Substitutions in a minibinder against an archaeal FCP1 homology domain

The target is an FCP1 homology domain-containing protein from Archaea.

Target sequence: MRLLILDLDGTLWDHEDASRLTPPYEFHGDYLVDAYGEELHLFPGVREFLDWASERFLLSIASWNVEEKVRPILEGFGLWDYFLFPKIEGHPNKADMIRRTIEELESIGYTIDDVIYVDDRAIHVDKIKQELPDVDFIHMWVDVKSFEELKQLLEKLD

Starting binder sequence: MSKEERQRERQERGALGPVPIKLERIDQVMSKQLGRLGRTMRRLAAAPGSEDRARLAASVARRIAFIDELIAALARALQ

The two are predicted to dock like this:
């Protein structure tokens, strides 16, 4: 089985830190407006990509954020149920997040052969490679410029 | 019972953890996979042509494979 780990802020949506938004959220298809009129927009193609990837990968999240604020955003967009054992936690140690997700998936009988990590920022990669050297990194908006290009890159790894 | 026998029994029970916790985790993932399978089946039933039906049938097969792994894990955990 292949595991695809996605970041959130700057990867799935345009906001740099969703914890800065103030509930309640008003949902308008592919964007939301918070209590103070601040907006968060899903990037184009995210929904189609997640639908495609969910048939071919086990999907999860590794996000340095506040789950209490971020989970309602994912639920309001109808995206929460794509993700297995998601980690949305107030610390930068994504290596630990990914390790725990692998352990949880294996504890229910999935054998994890490959792990791919996608993030718009490369700041976590060195620690991930040190602790989990077999994790492949894709630098979103650097290695690929759209979710369609991300899909094409992942299809070549098939 | 000898020390060696107790050590073997602990090793044979493995790292699966308590059954109630493991069953609840399997249930959470199974519920997500079954929901997605159901949506894909409805898309297949509504498909307008043979090319779309073939693609969606392959999607159903991939969803079933994820579910089959969970069923096998459940059977092992109950032994």
């Amino acid at each position: 089985m292949r595991l695809l780990i996605l970041d959130l802020d700057g990867t799935l949506w345009d906001h740099e830190d969703a914890s800065r938004l103030t509930p309640p959220y008003e949902f308008h298809g592919d964007y939301l407006v918070d209590a103070y009129g601040e907006e968060l927009h899903l990037f184009p193609g995210v929904r189609e990509f997640l639908d495609w990837a969910s048939e071919r990968f086990l999907l999860s999240i590794a996000s340095w954020n506040v789950e209490e604020k971020v989970r309602p955003i994912l639920e309001g967009f109808g995206l929460w149920d794509y993700f297995l054992f998601p980690k949305i936690e107030g610390h930068p140690n994504k290596a630990d997040m990914i390790r725990r997700t692998i352990e949880e998936l294996e504890s229910i009988g999935y054998t994890i052969d490959d792990v791919i990590y996608v993030d718009d920022r490369a700041i976590h990669v060195d620690k991930i490679k040190q602790e989990l050297p077999d994790v492949d990194f894709i630098h979103m908006w650097v290695d690929v410029k759209s979710f369609e290009e991300l899909k094409q890159l992942l299809e070549k790894l098939d | 019972m000898s020390k060696e026998e107790r050590q073997r029994e602990r090793q044979e029970r493995g790292a699966l953890g308590p059954v109630p916790i493991k069953l609840e985790r399997i249930d959470q993932v199974m519920s997500k996979q079954l929901g997605r399978l159901g949506r894909t089946m409805r898309r297949l039933a509504a498909a307008p042509g043979s090319e779309d039906r073939a693609r969606l049938a392959a999607s159903v097969a991939r969803r079933i494979a994820f579910i089959d792994e969970l069923i096998a894990a459940l059977a092992r955990a109950l032994q």

All structures and outcomes below are computed predictions, plausible but never checked by measurement.

The first mutant makes the substitution Arg63→Phe in helix 3 of the starting binder, which serves as the parent sequence until a mutant improves on it. Arg63 hydrogen-bonds to the target's Ser54 and lies against its Glu55. Predicted affinity is lower, and the arginine stays. The phenyl ring touches both target residues but cannot make the hydrogen bond, which suggests that covering this polar patch is not enough.

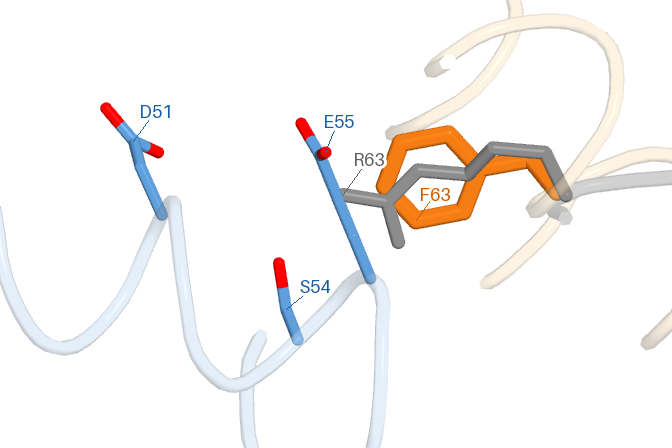
Arg63→Phe beside target Asp51, Ser54 and Glu55, with the old side chain in gray, the new one in orange and target residues in blue. These views use one predicted model apiece and draw its polar contacts as dashes; the description keeps to bonds found in a majority of the models.

The next mutant combines Arg25→Met and Lys32→Asn in helix 2. Arg25 rests on target Phe85 and forms a salt bridge with Glu104, while Lys32 touches target Asp81 and Leu84 and hydrogen-bonds to the Phe83 backbone. The predicted effect is strongly negative, and neither substitution is kept. The binder can no longer be placed reliably on the target. Removing two positive charges near acidic residues may be the cause, but this mutant cannot show which loss matters more.

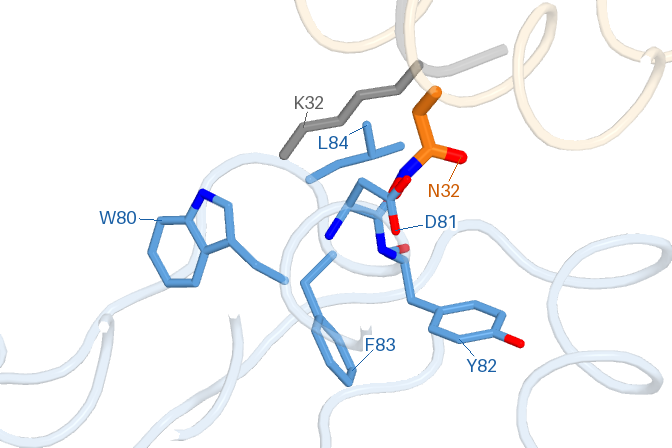
Lys32→Asn with the target stretch from Trp80 to Leu84.

Arg36→Leu, also in helix 2, replaces a residue that makes a salt bridge with target Asp51 and both touches and hydrogen-bonds to Tyr82. This mutant is predicted to bind much more tightly and becomes the parent sequence. Leu36 stays against target Tyr82, and the binder's Arg39 takes up the salt bridge to Asp51 and the hydrogen bond to Tyr82. The likely benefit is a division of labor, with leucine giving the aromatic ring a nonpolar neighbor while an arginine one turn along supplies the polar interactions.

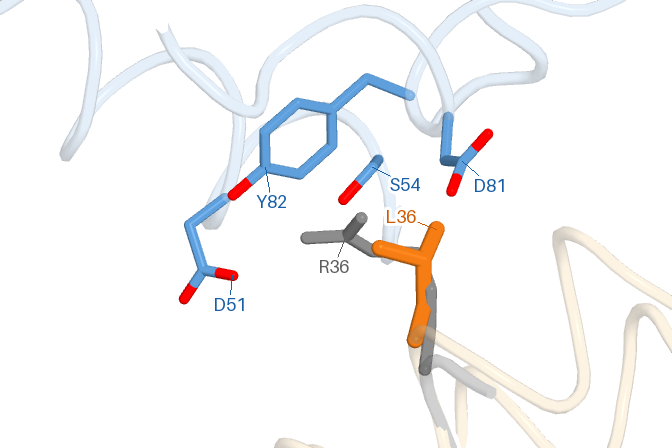
Arg36→Leu among target Asp51, Ser54, Asp81 and Tyr82.

Leu36→Lys and Phe66→Tyr are then made together. Leu36 sits on target Tyr82, and Phe66, in helix 3, contacts target Met1 and the run from Glu55 to Leu58, with a backbone hydrogen bond to Tyr110. Predicted affinity is far lower, so the pair is dropped. No dependable bound arrangement emerges. Both substitutions put polar groups where nonpolar side chains met the target, and either or both could be responsible.

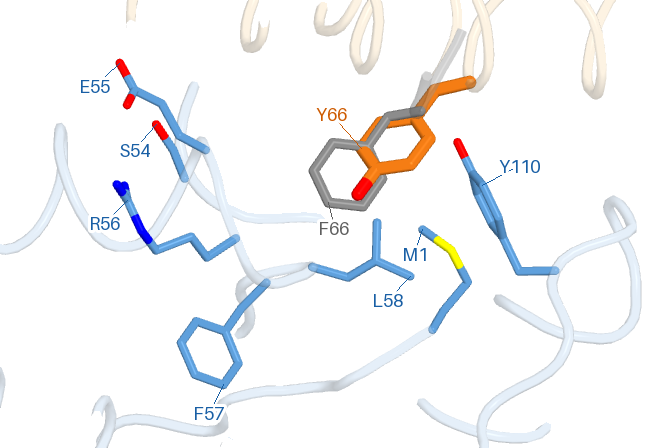
Phe66→Tyr with target Met1, Ser54 through Leu58, and Tyr110.

In helix 1, Lys3→Arg alters a residue that pairs with target Asp114 and contacts Asp134, partly through a backbone hydrogen bond. The substitution is predicted to be harmless but no help, and the parent sequence stands. Arg3 finds no stable partner, and the binder's Arg10 loses its salt bridge to target Glu106. These helix 1 interactions therefore seem to contribute little, as is common for salt bridges exposed to water.

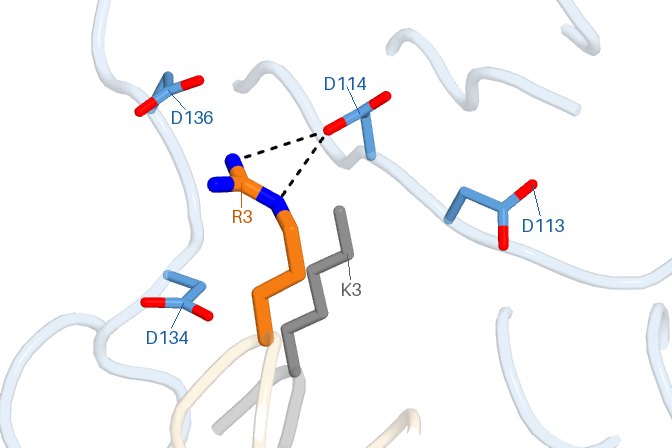
Lys3→Arg near target Asp113, Asp114, Asp134 and Asp136.

Another mutant pairs Phe66→Leu with Leu70→Lys. Phe66 spans target Met1 and Glu55 through Leu58, and Leu70 lies on target Ile108 and Tyr110. Together they are predicted to be harmful and are not retained. Leu66 reaches only Met1 and Glu55, whereas Lys70 keeps the old neighbors and adds a hydrogen bond to the Ile108 backbone. The binder's Lys22 also lets go of target Ser107. Reduced packing at 66 or a charge on the hydrophobic surface at 70 might explain the result.

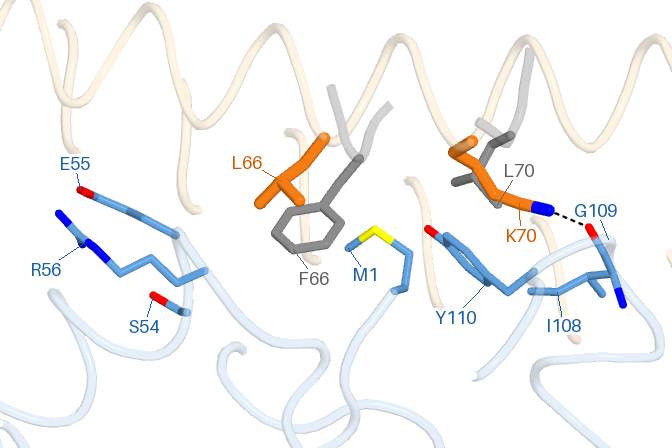
Phe66→Leu and Leu70→Lys with target residues including Met1, Glu55, Ile108 and Tyr110.

Lys32→Leu changes only the lysine that lies along target Asp81 and Leu84 and bonds to the Phe83 backbone. The mutant is predicted to bind more weakly and is set aside. Leu32 touches just Asp81. Leucine is shorter than lysine and has no side-chain donor, so the cost probably comes from losing both the reach to Leu84 and the backbone hydrogen bond.

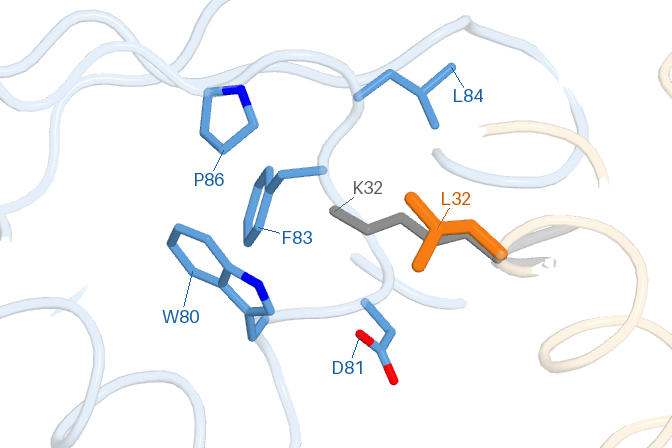
Lys32→Leu beside target Trp80, Asp81, Phe83, Leu84 and Pro86.

Lys32→Trp puts a large ring at the same position, where lysine meets target Asp81, Phe83 and Leu84. Predicted affinity is much lower, and Lys32 remains. Tryptophan contacts target Leu58 and Leu84 and hydrogen-bonds to the backbone of Tyr82 instead of Phe83. The whole binder shifts, gaining some contacts and shedding others near its N-terminus. The ring apparently fits only at the expense of the original arrangement.

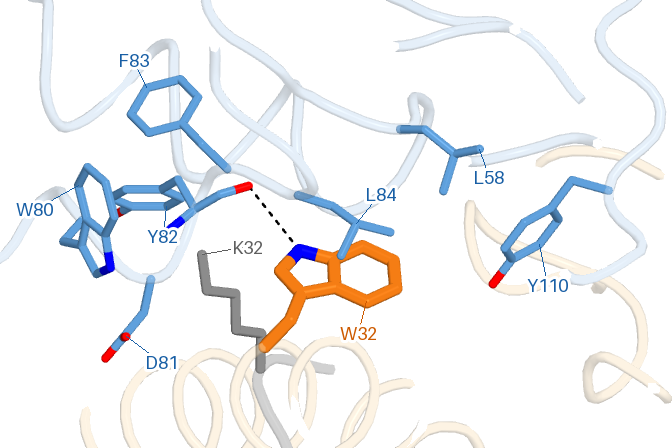
Lys32→Trp with target Leu58, Trp80 through Leu84, and Tyr110.

Arg63→Thr returns to helix 3. In the current parent sequence, Arg63 forms salt bridges with target Asp51 and Glu55 and hydrogen bonds with Ser54 and the Asp51 backbone. The substitution is predicted to be very harmful and is discarded. The model gives no trustworthy placement for this binder. Threonine is polar but short and uncharged, so together with the phenylalanine result this points to a need for arginine's reach, charge and hydrogen-bond donors.

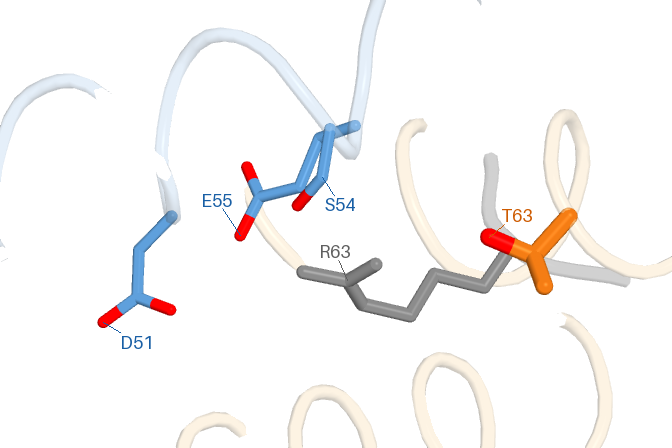
Arg63→Thr next to target Asp51, Ser54 and Glu55.

Phe66→Met exchanges the ring that covers target Met1 and Glu55 through Leu58 for an unbranched chain. The predicted effect is positive, and Met66 joins Leu36 in the parent sequence. Methionine itself touches less of the target, namely Met1, Glu55 and Arg56. Elsewhere, however, binder Leu36 now meets target Asp81, and binder Ala73 meets target Tyr110. A flexible nonpolar side chain may let the helices settle more comfortably, although a few other contacts are lost.

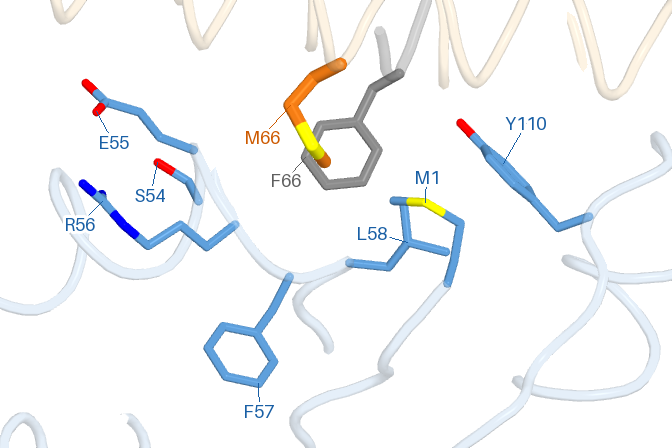
Phe66→Met among target Met1, Ser54 through Leu58, and Tyr110.

Gln7→Phe affects a helix 1 residue that only grazes target Asp113. Predicted affinity is essentially unchanged, and the glutamine is kept. Phe7 makes no lasting contact, and the salt bridge from binder Arg6 to target Asp134 disappears without evident cost. The ring presumably has no hydrophobic surface within reach.

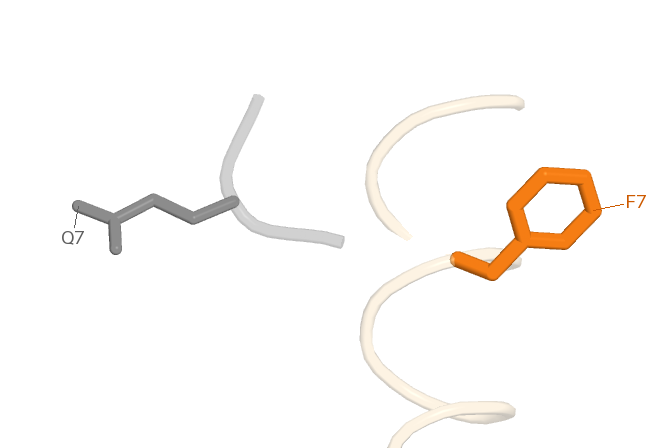
Gln7→Phe, with the old binder overlaid on the new pose and no target residue near enough to draw.

With Met66→Glu, a carboxylate replaces the side chain resting on target Met1, Glu55 and Arg56. This mutant is predicted to bind far more weakly, so methionine stays. Glu66 merely brushes target Met1 and Tyr110, and the salt bridges from binder Arg62 to target Glu55 and from binder Arg39 to target Asp51 are lost. Repulsion from Glu55 and the cost of stripping water from a charge are both plausible causes.

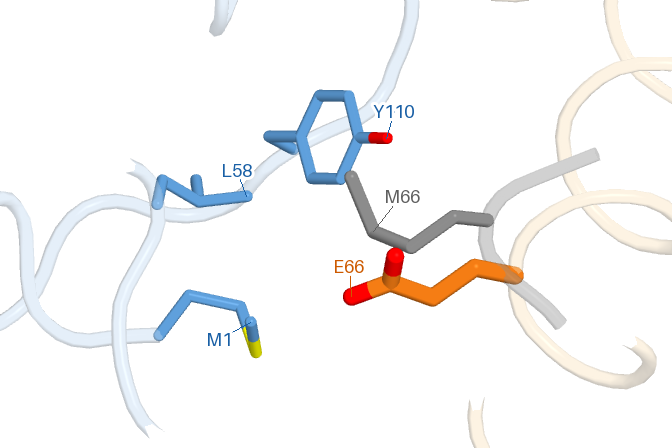
Met66→Glu near target Met1, Leu58 and Tyr110, with the old binder overlaid on the new pose.

Arg25→Leu replaces an arginine that now lies on target Phe85 and Glu104 and hydrogen-bonds to Ser107. The predicted effect is neutral, and the parent sequence keeps Arg25. Leucine preserves the contacts with Phe85 and Glu104 without the hydrogen bond, so packing seems to matter more here than charge. This hints that Lys32→Asn was the larger problem in the earlier pair, though Arg25→Met is not tested alone.

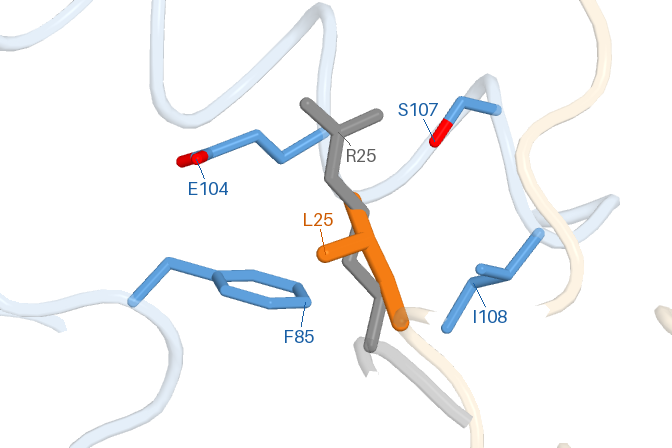
Arg25→Leu with target Phe85, Glu104, Ser107 and Ile108.

Ser59→Asn enlarges a small helix 3 residue that hydrogen-bonds to target Glu55. Predicted affinity is sharply lower, and the serine is retained. Locally the contacts do not explain this, since Asn59 keeps the bond to Glu55 and adds one to target Arg56. On helix 2, though, Leu36 parts from target Asp81, and Arg39 loses its salt bridge to Asp51 and its packing against Tyr82. The extra bulk may disturb the fit of the neighboring helix.

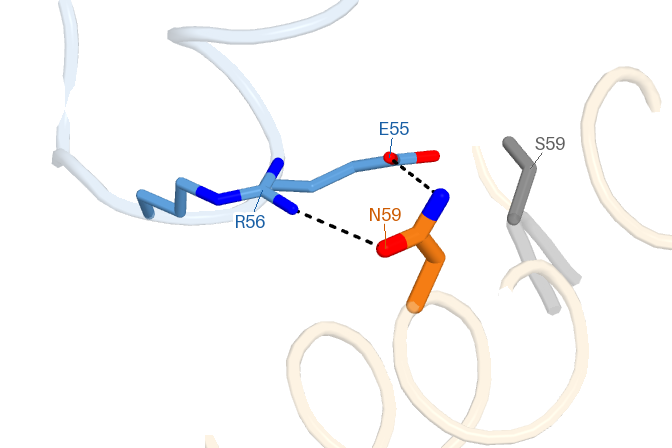
Ser59→Asn beside target Glu55 and Arg56.

Lys32→Tyr again replaces the lysine that contacts target Asp81, Leu84 and the Phe83 backbone. It is predicted to be harmful and is not carried forward. Tyr32 lies against target Tyr82, Phe83 and Leu84 and, like tryptophan, hydrogen-bonds to the Tyr82 backbone, while binder Arg39 loses its salt bridge to target Asp51. None of the replacements at 32 reproduces the bond to Phe83, which may be why the slender, charged lysine is preferred.

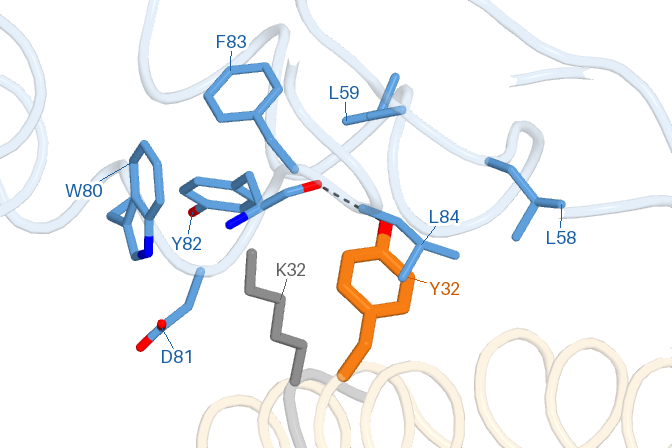
Lys32→Tyr with target Leu58, Leu59 and Trp80 through Leu84.

Gly17→Val and Gln33→Met come as a pair. Gly17, in a binder loop, has no consistent contact with the target, and Gln33, in helix 2, only skims target Leu84 and Tyr110. Predicted affinity is higher, and both enter the parent sequence. Val17 rests on target Ser107, while Met33 lightly touches Leu58, Leu84 and Tyr110. The binder's helix 1 also gains contacts with target Ile102, Ile112 and Asp113. The new loop contact or a better match to the nonpolar surroundings of position 33 could be helping, but neither substitution can be credited separately.

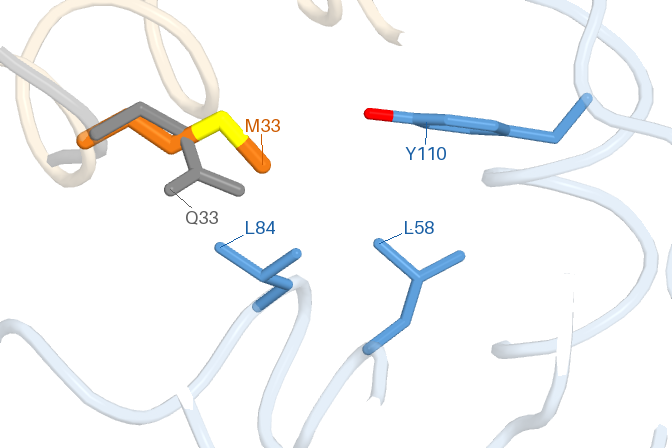
Gln33→Met near target Leu58, Leu84 and Tyr110.

This mutant is the best of the series. It carries Gly17→Val, Gln33→Met, Arg36→Leu and Phe66→Met, has a confidently modelled interface, and is predicted to bind much more tightly than the starting binder.

Final binder sequence: MSKEERQRERQERGALVPVPIKLERIDQVMSKMLGLLGRTMRRLAAAPGSEDRARLAASVARRIAMIDELIAALARALQ

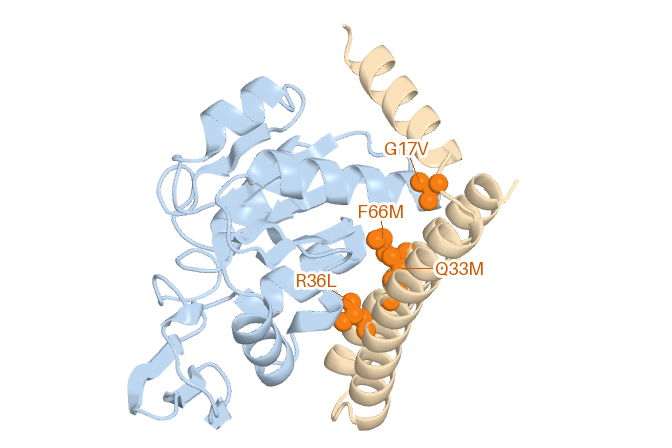
The whole final complex, with the target in pale blue, the binder in pale orange and the side chains that differ from the start as orange spheres.

Against this target, the predictions favor an interface carried by binder helices 2 and 3. The acidic patch at target Asp51 and Glu55 is best met by long, positive side chains, with the clearest evidence for binder Arg63 and supporting contacts from Arg39, Arg43 and Arg62. Binder position 32 favors lysine, which reaches the target's Phe83 backbone, and position 59 favors a small serine. Nonpolar side chains do best at 36, where leucine lies on target Tyr82, and at 66, where methionine lies on target Met1 and Glu55.

Binder Ile26, Val29 and Leu70 cover the hydrophobic surface formed by target Leu84, Phe85, Ile108 and Tyr110, although none is varied alone. Val17 and Met33 are favored as a pair, and binder positions 3, 7 and 25 tolerate the single substitutions tried. The predictions argue against an acid at 66, phenylalanine or threonine at 63, asparagine at 59, and leucine or an aromatic ring at 32. They also favor judging each substitution across the whole interface, since a side chain can gain contacts of its own while others are lost on the next helix.